# Side-chain changes in a minibinder against a Bacillales acyl-CoA thioesterase

The target is an acyl-CoA thioesterase from Bacillales, or possibly one domain of it. The site lies across its β-strands and takes in adjoining loops and a helical stretch near the N-terminus.

Target sequence: MENYRFPSDSKIVSTDQVLINDLNNYNTLFGGVLMKKIDNNATLSARRHARVKECVTASTDSVEFLYPITQSDSVCIESYVVYTGEKSMEIFCKVISEDMITAERKIAAVAFLTFV

Starting binder, 75 residues: QMSAMARNMLRLLKRIAAGQAVEEPGSDPESRADNRQLARLVREQPELTPEQKRVLIRKFLGPDEADEDVVDRFM

Folding the sequences together gives this model.
Amino acid sequence: MENYRFPSDSKIVSTDQVLINDLNNYNTLFGGVLMKKIDNNATLSARRHARVKECVTASTDSVEFLYPITQSDSVCIESYVVYTGEKSMEIFCKVISEDMITAERKIAAVAFLTFV
Amino acid sequence: QMSAMARNMLRLLKRIAAGQAVEEPGSDPESRADNRQLARLVREQPELTPEQKRVLIRKFLGPDEADEDVVDRFM
Repeated sequence: MENYRFPSDSKIVSTDQVLINDLNNYNTLFGGVLMKKIDNNATLSARRHARVKECVTASTDSVEFLYPITQSDSVCIESYVVYTGEKSMEIFCKVISEDMITAERKIAAVAFLTFV
Repeated sequence: QMSAMARNMLRLLKRIAAGQAVEEPGSDPESRADNRQLARLVREQPELTPEQKRVLIRKFLGPDEADEDVVDRFM
């Protein structure tokens, strides 16, 4: 019998299509649009985790853009708390693009954020 | 010069070493494939030592995938 494992208590997953209005002139998703999606997803992770704490974005500690996201992709954003301090939370976020024709999945970006 | 990503990975390593990292990735089939891509990203960080990479690879793979033989393959 496989050992049971619980989903992350703070894990938030969102999946969106890439809208034509969100593409830049190179037909890739605007970085600003992606940053907004990352922040929204991470905020929900922080809020789910910190039912007893106020939380606001304190910083976007790092974002690494690994591959462009195109109109043929869907965007799946997963985030979860990786560290809880006395007054802060650190969130790891991964952005997955899936080519809707081939089903190929890539990590298109990763990010670390801090909430207080 | 150390990249921001490497700095954040080192910070996570300090949390893990102190017993403070709190959550694991998911274990569903799609998450496992994504977690393997994360492990490869860790492997490619030149600023990390082999032991630091092992710790992070175990963390990102999750307990279902992180036996020593699997970790060795990412190294």

All structures and outcomes here come from computational prediction, with no affinity measured. Each mutant is made from the template, the best design so far, and compared with it. Changes always refer to the binder. The first template has no reliably modelled position on the target.

## 1. Val22→Ala, Phe60→Asn

These changes are predicted to hurt binding. They remove hydrophobic bulk from a loop and from helix 3, but neither design docks reliably, so no contact explains the loss.

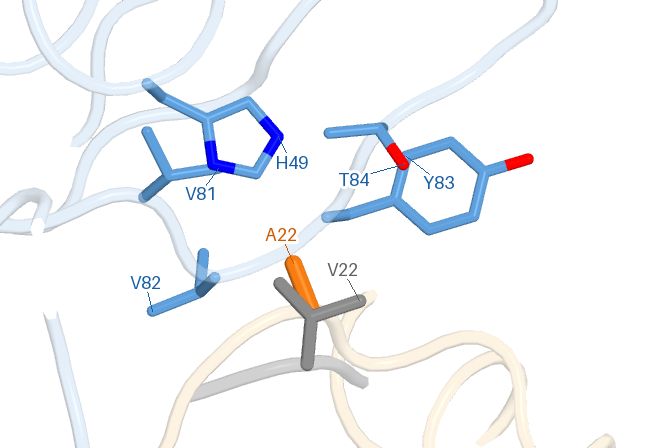
Val22→Ala near target Val81, Val82 and Tyr83, with the old side chain gray, the new one orange and target residues blue. The close-ups each come from a single predicted structure, whose polar contacts are dashed; the description keeps to bonds found in a majority of the models.

## 2. Leu12→Ala, Glu23→Gln

The substitutions reduce computed affinity for the target. Helix 1 loses a branched hydrophobic side chain and the loop loses a charge. With placement still uncertain, the cause is unclear.

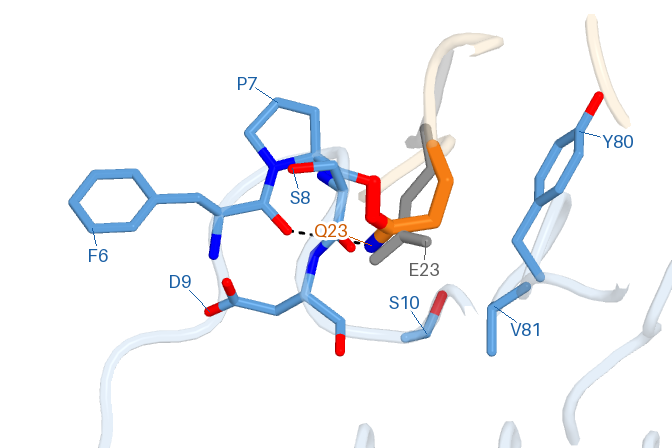
Glu23→Gln near target Ser8, Asp9, Ser10 and Tyr80.

## 3. Asn8→Asp, Glu23→Asp

The predicted outcome is a gain of affinity, and the binder now takes a defined position. Asp8 in helix 1 packs against target Asp61 and Phe112 and hydrogen-bonds to the side chain and backbone of target Ser62. Asp23 in the loop bonds likewise to target Ser10.

Short carboxylates are good hydrogen-bond acceptors, which may offset the nearby like charges of target Asp61 and Asp9. Both changes enter the template.

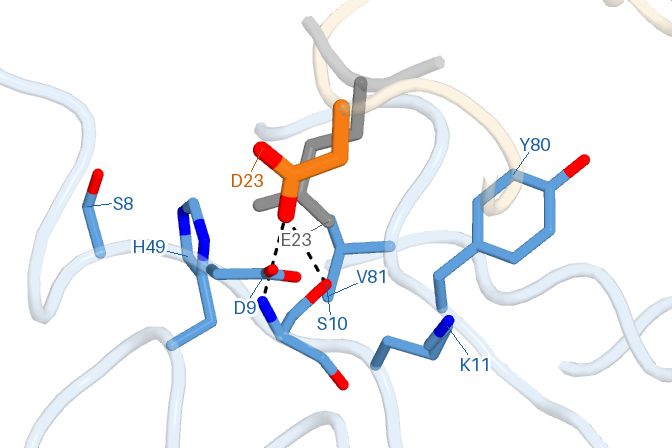
Glu23→Asp near target Asp9, Ser10 and Lys11.

## 4. Met5→Leu, Arg15→Pro

With these helix 1 changes, modelled affinity rises. Met5 lies against target Ser62, Glu64, Val110 and Phe112, whereas Leu5 keeps only Glu64. Pro15 trades the arginine's packing on target Tyr83 and salt bridge to Glu90 for packing on Val82.

The binder shifts, bringing its Met9 onto target Phe92. Since the changed residues themselves lose contacts, the gain may come from this repositioning. Both are carried forward.

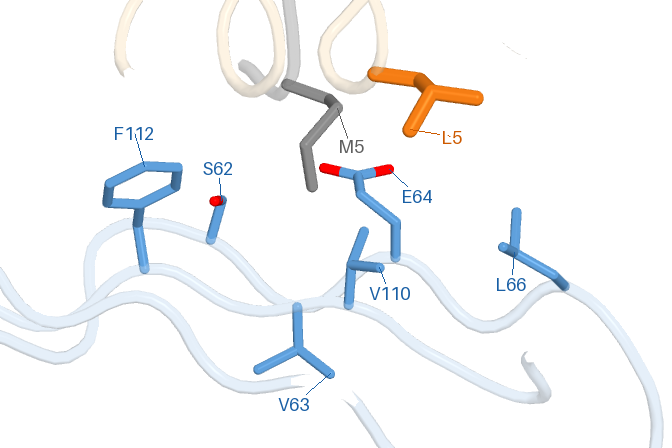
Met5→Leu near target Ser62, Glu64, Val110 and Phe112.

## 5. Gln20→Met

Predicted binding trails the template by a wide margin. Gln20 in the loop packs on target Tyr83 and hydrogen-bonds to the backbone of Thr84. Methionine lacks the amide for that bond, which may be why the mutant no longer docks reliably.

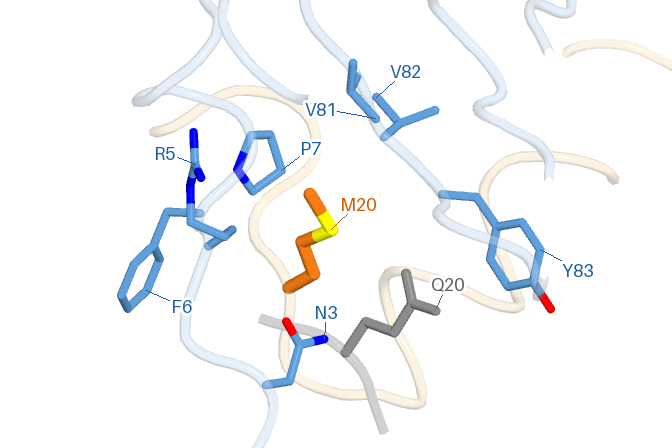
Gln20→Met laid onto the template's pose, near target Phe6, Val82 and Tyr83.

## 6. Met9→Tyr, Pro15→Gln, Glu24→Pro

This mutant is expected to underperform the template badly. In the template, Met9 rests on target Phe92 and Pro15 on target Val82, while Glu24 has no lasting partner. The mutant has no dependable placement, and no single change can be blamed.

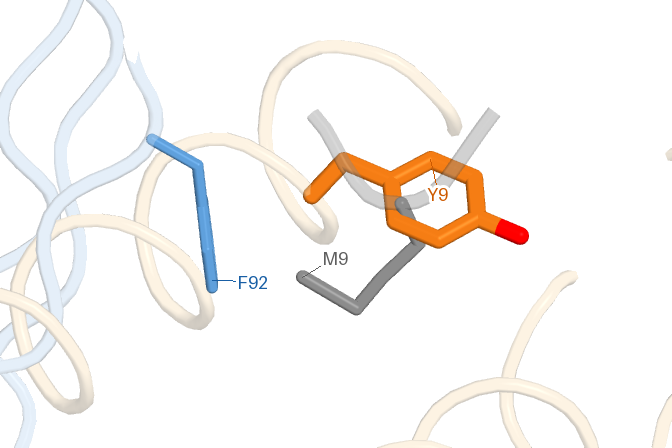
Met9→Tyr laid onto the template's pose, near target Phe92.

## 7. Met9→Tyr, Pro15→Gln

The pair is predicted to hurt binding severely. Docking is again unresolved, so Pro24 is not needed for the previous loss. Together, a rigid aromatic and a polar amide may disturb the packing of helix 1 on target Phe92 and Val82 in this template.

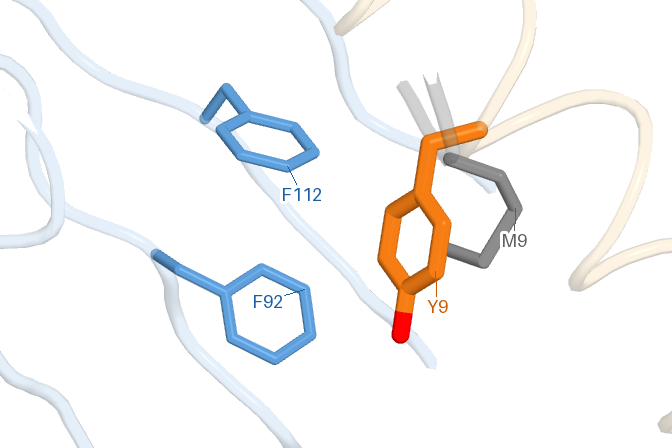
Met9→Tyr near target Phe92 and Phe112.

## 8. Pro15→Gln, Glu30→Ile

These substitutions sharply reduce modelled affinity, leaving no defined placement. Glu30 in helix 2 packs against target Arg105 and forms a salt bridge with it, despite nearby target Glu98. Isoleucine cannot supply that charge, though replacing Pro15 could also contribute.

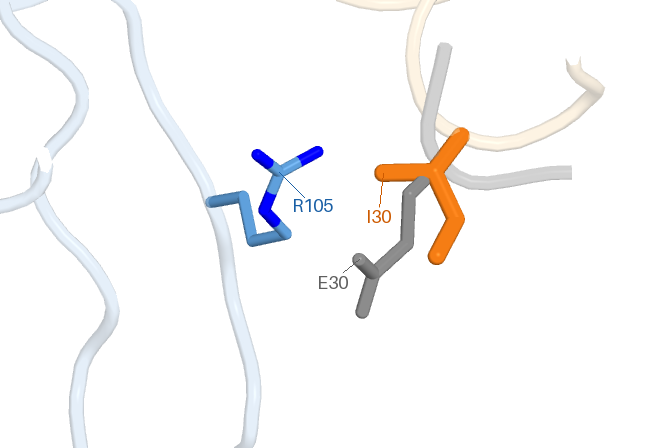
Glu30→Ile near target Arg105.

## 9. Pro15→Gln, Glu30→Ile, Lys59→Phe

The prediction is a loss of affinity, though smaller than for mutant 8. The binder docks in a shifted position. Gln15 packs on target Tyr83 in place of Val82, and Ile30 touches target Arg105 without a salt bridge.

Only Phe59 separates this mutant from mutant 8, so it accounts for the partial recovery. Its contacts hardly explain this: Lys59 in helix 3 has no lasting partner, and the phenylalanine only grazes target Val82.

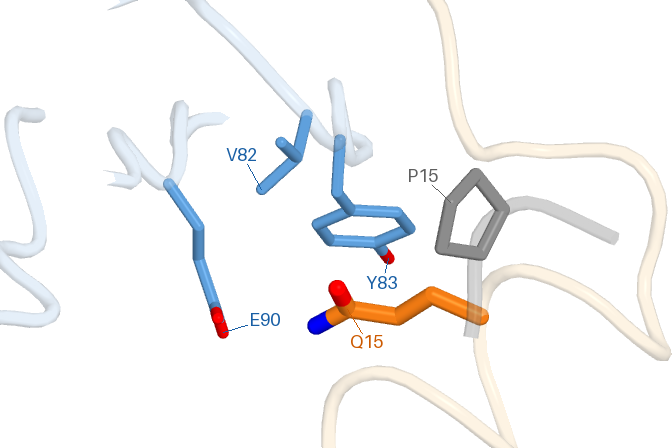
Pro15→Gln near target Val82, Tyr83 and Glu90.

## 10. Glu24→Pro

With this change alone, computed affinity falls steeply and docking becomes uncertain. Glu24 has no persistent target contact to lose. Proline restricts the backbone, so it may disfavor the loop shape this template uses.

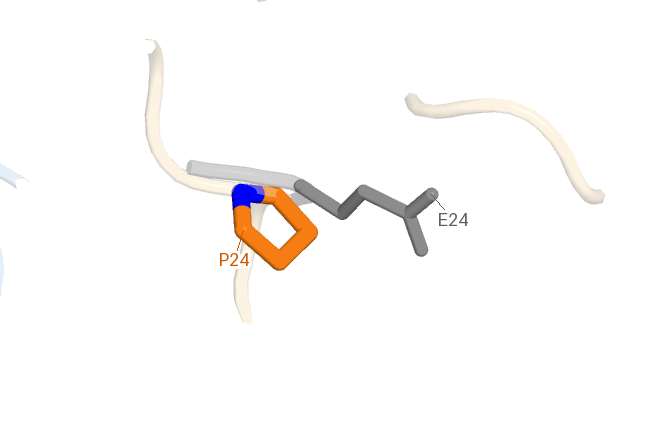
Glu24→Pro, with no target residue close enough to be drawn.

## 11. Glu30→Ile

Modelled binding falls far behind the template, with no settled placement. This isolates one change from mutant 8 and suggests that the salt bridge from Glu30 to target Arg105 helps hold helix 2 in place.

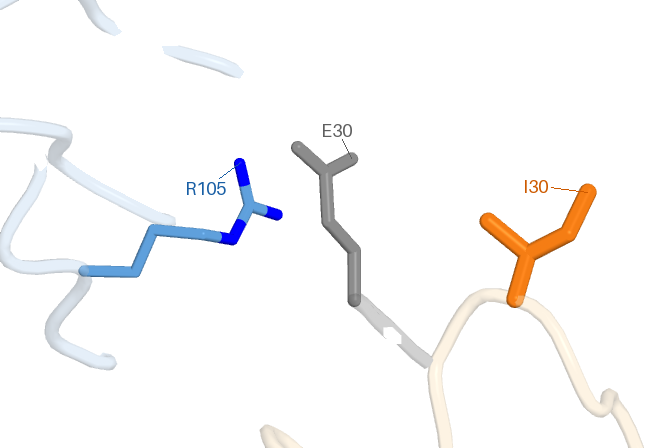
Glu30→Ile laid onto the template's pose, near target Arg105.

## 12. Met9→Tyr, Pro15→Gln, Lys59→Phe

This mutant is predicted to outperform the template. The binder shifts: position 9 moves from target Phe92 to Phe112, and position 15 from target Val82 to Tyr83. Binder Leu5 gains packing on target Val110 and Phe112, and binder Ala4 on target Ser62.

Adding Phe59 is all that distinguishes this from mutant 7, yet it makes no lasting target contact. Its effect may be indirect, perhaps through packing within the binder. All three changes join the template.

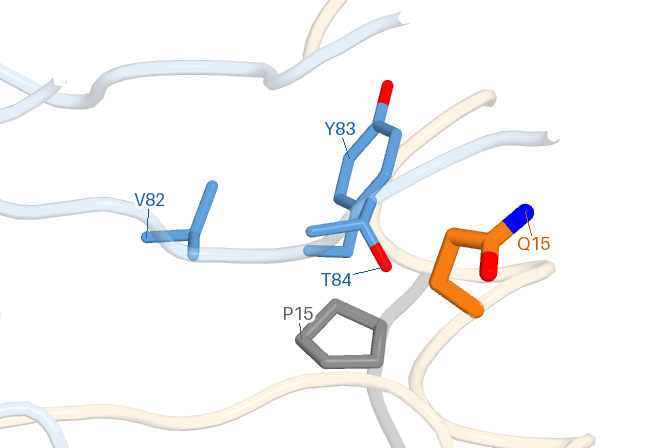
Pro15→Gln near target Val82, Tyr83 and Thr84.

## 13. Leu12→Phe

The change is expected to hurt binding badly. Leu12 packs against target Val82, Tyr83 and Phe112. Phe12 loses Tyr83, while binder Ala4 leaves target Ser62 and Leu5 leaves target Phe112. The larger ring probably keeps helix 1 from seating as before.

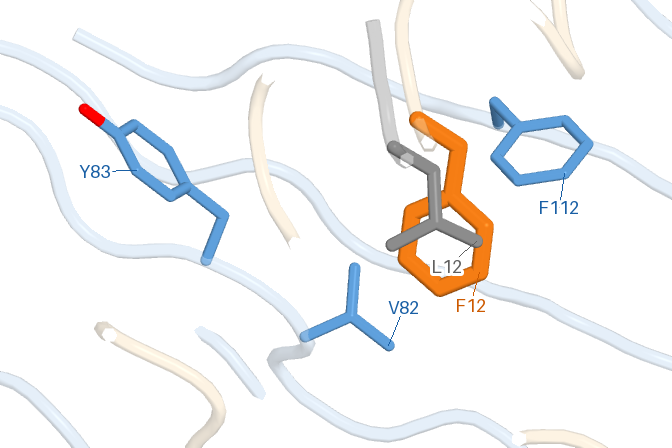
Leu12→Phe near target Val82, Tyr83 and Phe112.

## 14. Gln15→Arg

This substitution greatly reduces predicted affinity. Arg15 retains the glutamine's packing on target Tyr83 and adds a salt bridge to Glu90. However, binder Leu12 loses target Tyr83, and Asp23 loses its hydrogen bond to target Tyr80. The new charge pair apparently does not repay that rearrangement.

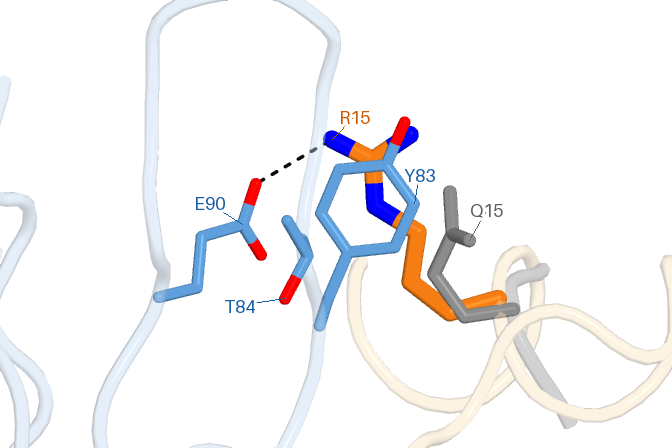
Gln15→Arg near target Tyr83, Thr84 and Glu90.

## 15. Gly19→Asp, Gln20→Asn

The computed outcome is a loss of affinity. Position 19 has no lasting partner in either form, and position 20 only brushes the target around Val82 and Tyr83. Further along the loop, Asp23 loses its bond to target Tyr80, and Glu24 leaves target Lys11 and Tyr80. The pair may reshape the loop.

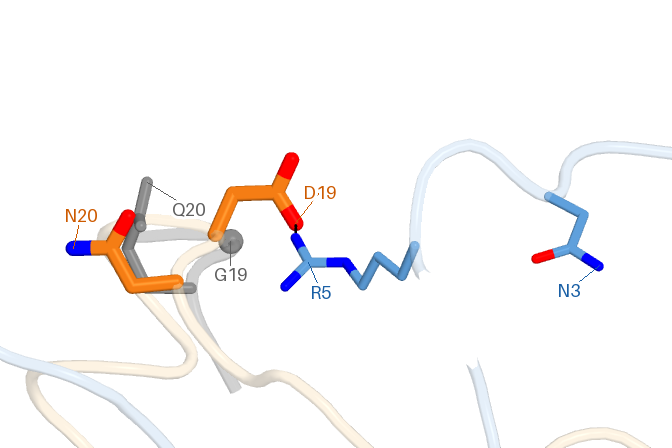
Gly19→Asp and Gln20→Asn near target Asn3 and Arg5.

## 16. Ala21→Pro, Val22→Phe

With these loop changes, predicted affinity drops steeply. Ala21 lightly touches target Val82 and Tyr83, whereas Pro21 skims target Arg5, Phe6 and Thr84. Phe22 packs on target Val82 but lacks the backbone-to-backbone hydrogen bond that Val22 makes there. Either proline's rigidity or the ring's bulk could spoil that pairing.

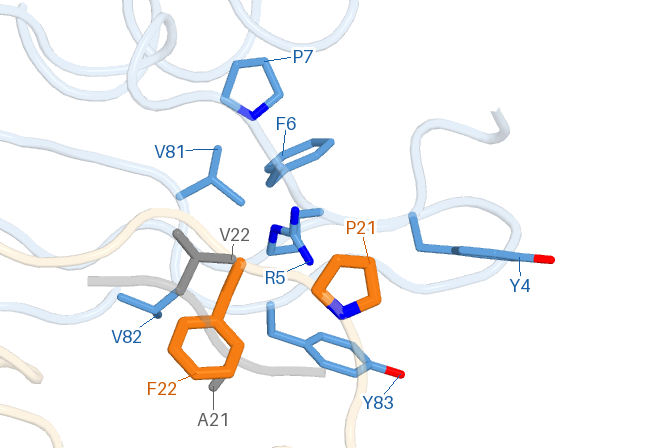
Ala21→Pro and Val22→Phe near target Arg5, Phe6, Val82 and Tyr83.

## 17. Gln37→Glu

Computed binding lags far behind the template. Gln37 in helix 2 packs on target Lys106 and Ile107 and hydrogen-bonds to the backbone of Arg105 and Ile107. Glu37 keeps only the Ile107 packing. The two side chains have nearly the same shape, but glutamate cannot donate to a backbone carbonyl, which probably explains the loss.

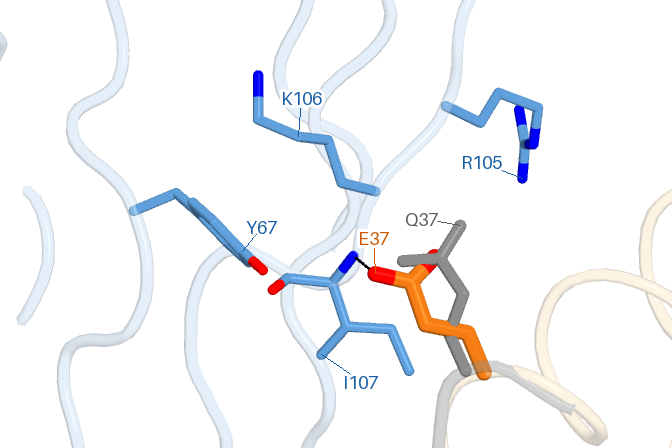
Gln37→Glu near target Arg105, Lys106 and Ile107.

## 18. Glu24→Pro

This mutant's modelled binding outperforms the template. Glu24 here packs on target Pro7, Lys11 and Tyr80, while Pro24 only skims Tyr80. Binder Val22, however, gains a hydrogen bond from its backbone to target Tyr80 and packs on Tyr80 and Val82, although some contacts elsewhere lapse.

The same change is strongly unfavorable in mutant 10, before positions 9, 15 and 59 change and the binder shifts. Proline's stiffness may suit the loop only in this newer arrangement. Pro24 is carried forward.

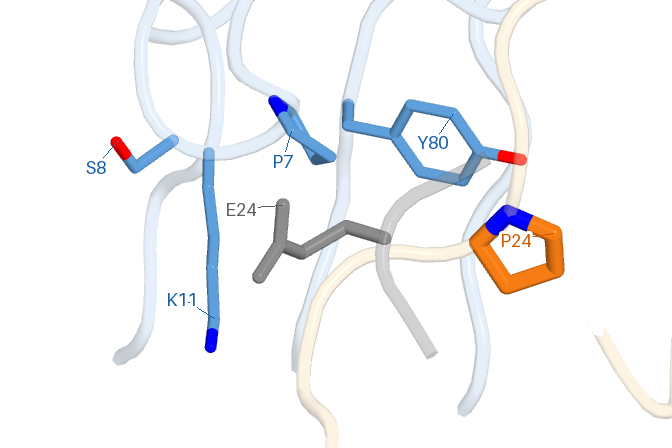
Glu24→Pro near target Pro7, Lys11 and Tyr80.

## 19. Asp23→Asn, Pro24→Arg

The changes are predicted to hurt binding. Where the old residues make only glancing contact, Asn23 hydrogen-bonds to target Tyr80, and Arg24 packs on it and forms a salt bridge with target Asp9. Yet binder Val22 loses the contacts it gains in mutant 18, suggesting that its placement matters more than these new polar pairs.

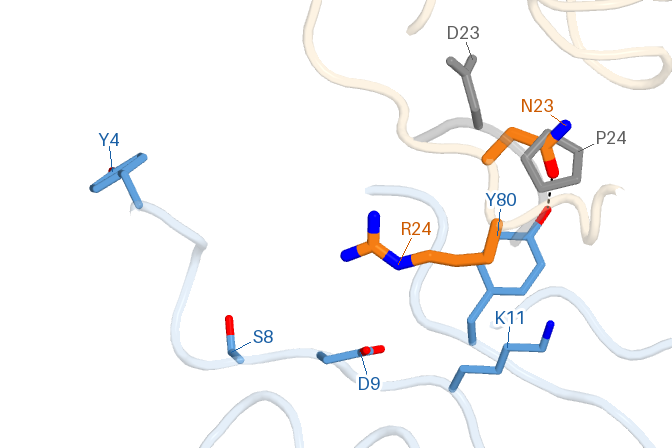
Asp23→Asn and Pro24→Arg near target Asp9, Lys11 and Tyr80.

## The final design

Mutant 18 is the best overall, with a confidently modelled interface and far better predicted binding than the start. It carries Met5→Leu, Asn8→Asp, Met9→Tyr, Arg15→Gln, Glu23→Asp, Glu24→Pro and Lys59→Phe.

Final sequence: QMSALARDYLRLLKQIAAGQAVDPPGSDPESRADNRQLARLVREQPELTPEQKRVLIRFFLGPDEADEDVVDRFM

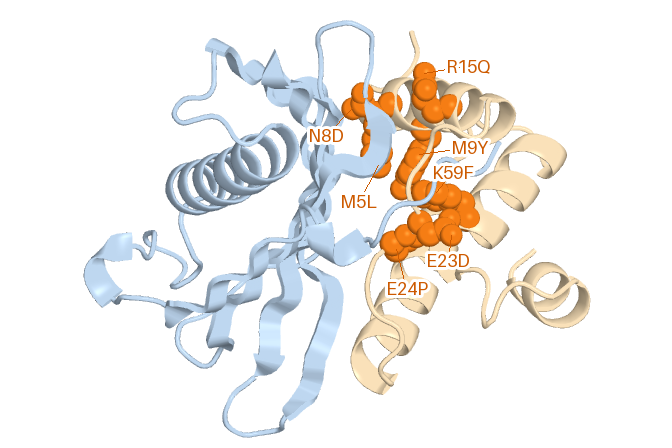
The final complex, with the target pale blue, the binder pale orange and side chains that differ from the start as orange spheres.

## What the target wants

On helix 1, the predictions favor Leu5, Tyr9 and Leu12 gathered around target Phe112, with Asp8 accepting hydrogen bonds from target Ser62. Leu12 and neutral Gln15 cover target Tyr83. Phenylalanine at 12 and arginine at 15 are both strongly disfavored in this arrangement.

In the loop, they favor Val22 pairing its backbone with target Val82, and Pro25 resting on target Pro7, Lys11 and Tyr80. Pro24 helps only in the later template, so its benefit depends on context.

On helix 2, they favor acidic Glu30 and Asp34 facing target Arg105, with Asp34 also reaching Lys94, and an amide at 37 bonding to the backbone of target Ile107. Leu38 covers target Phe92 and Ile107, and Leu41 covers target Leu66 and Val110. On helix 3, aromatic Phe59 and Phe60 end up against target Val82 and Phe92, respectively.

The predictions argue against removing the charge at 30, replacing the amide at 37 with an acid, or adding salt bridges at the expense of existing packing and backbone hydrogen bonds.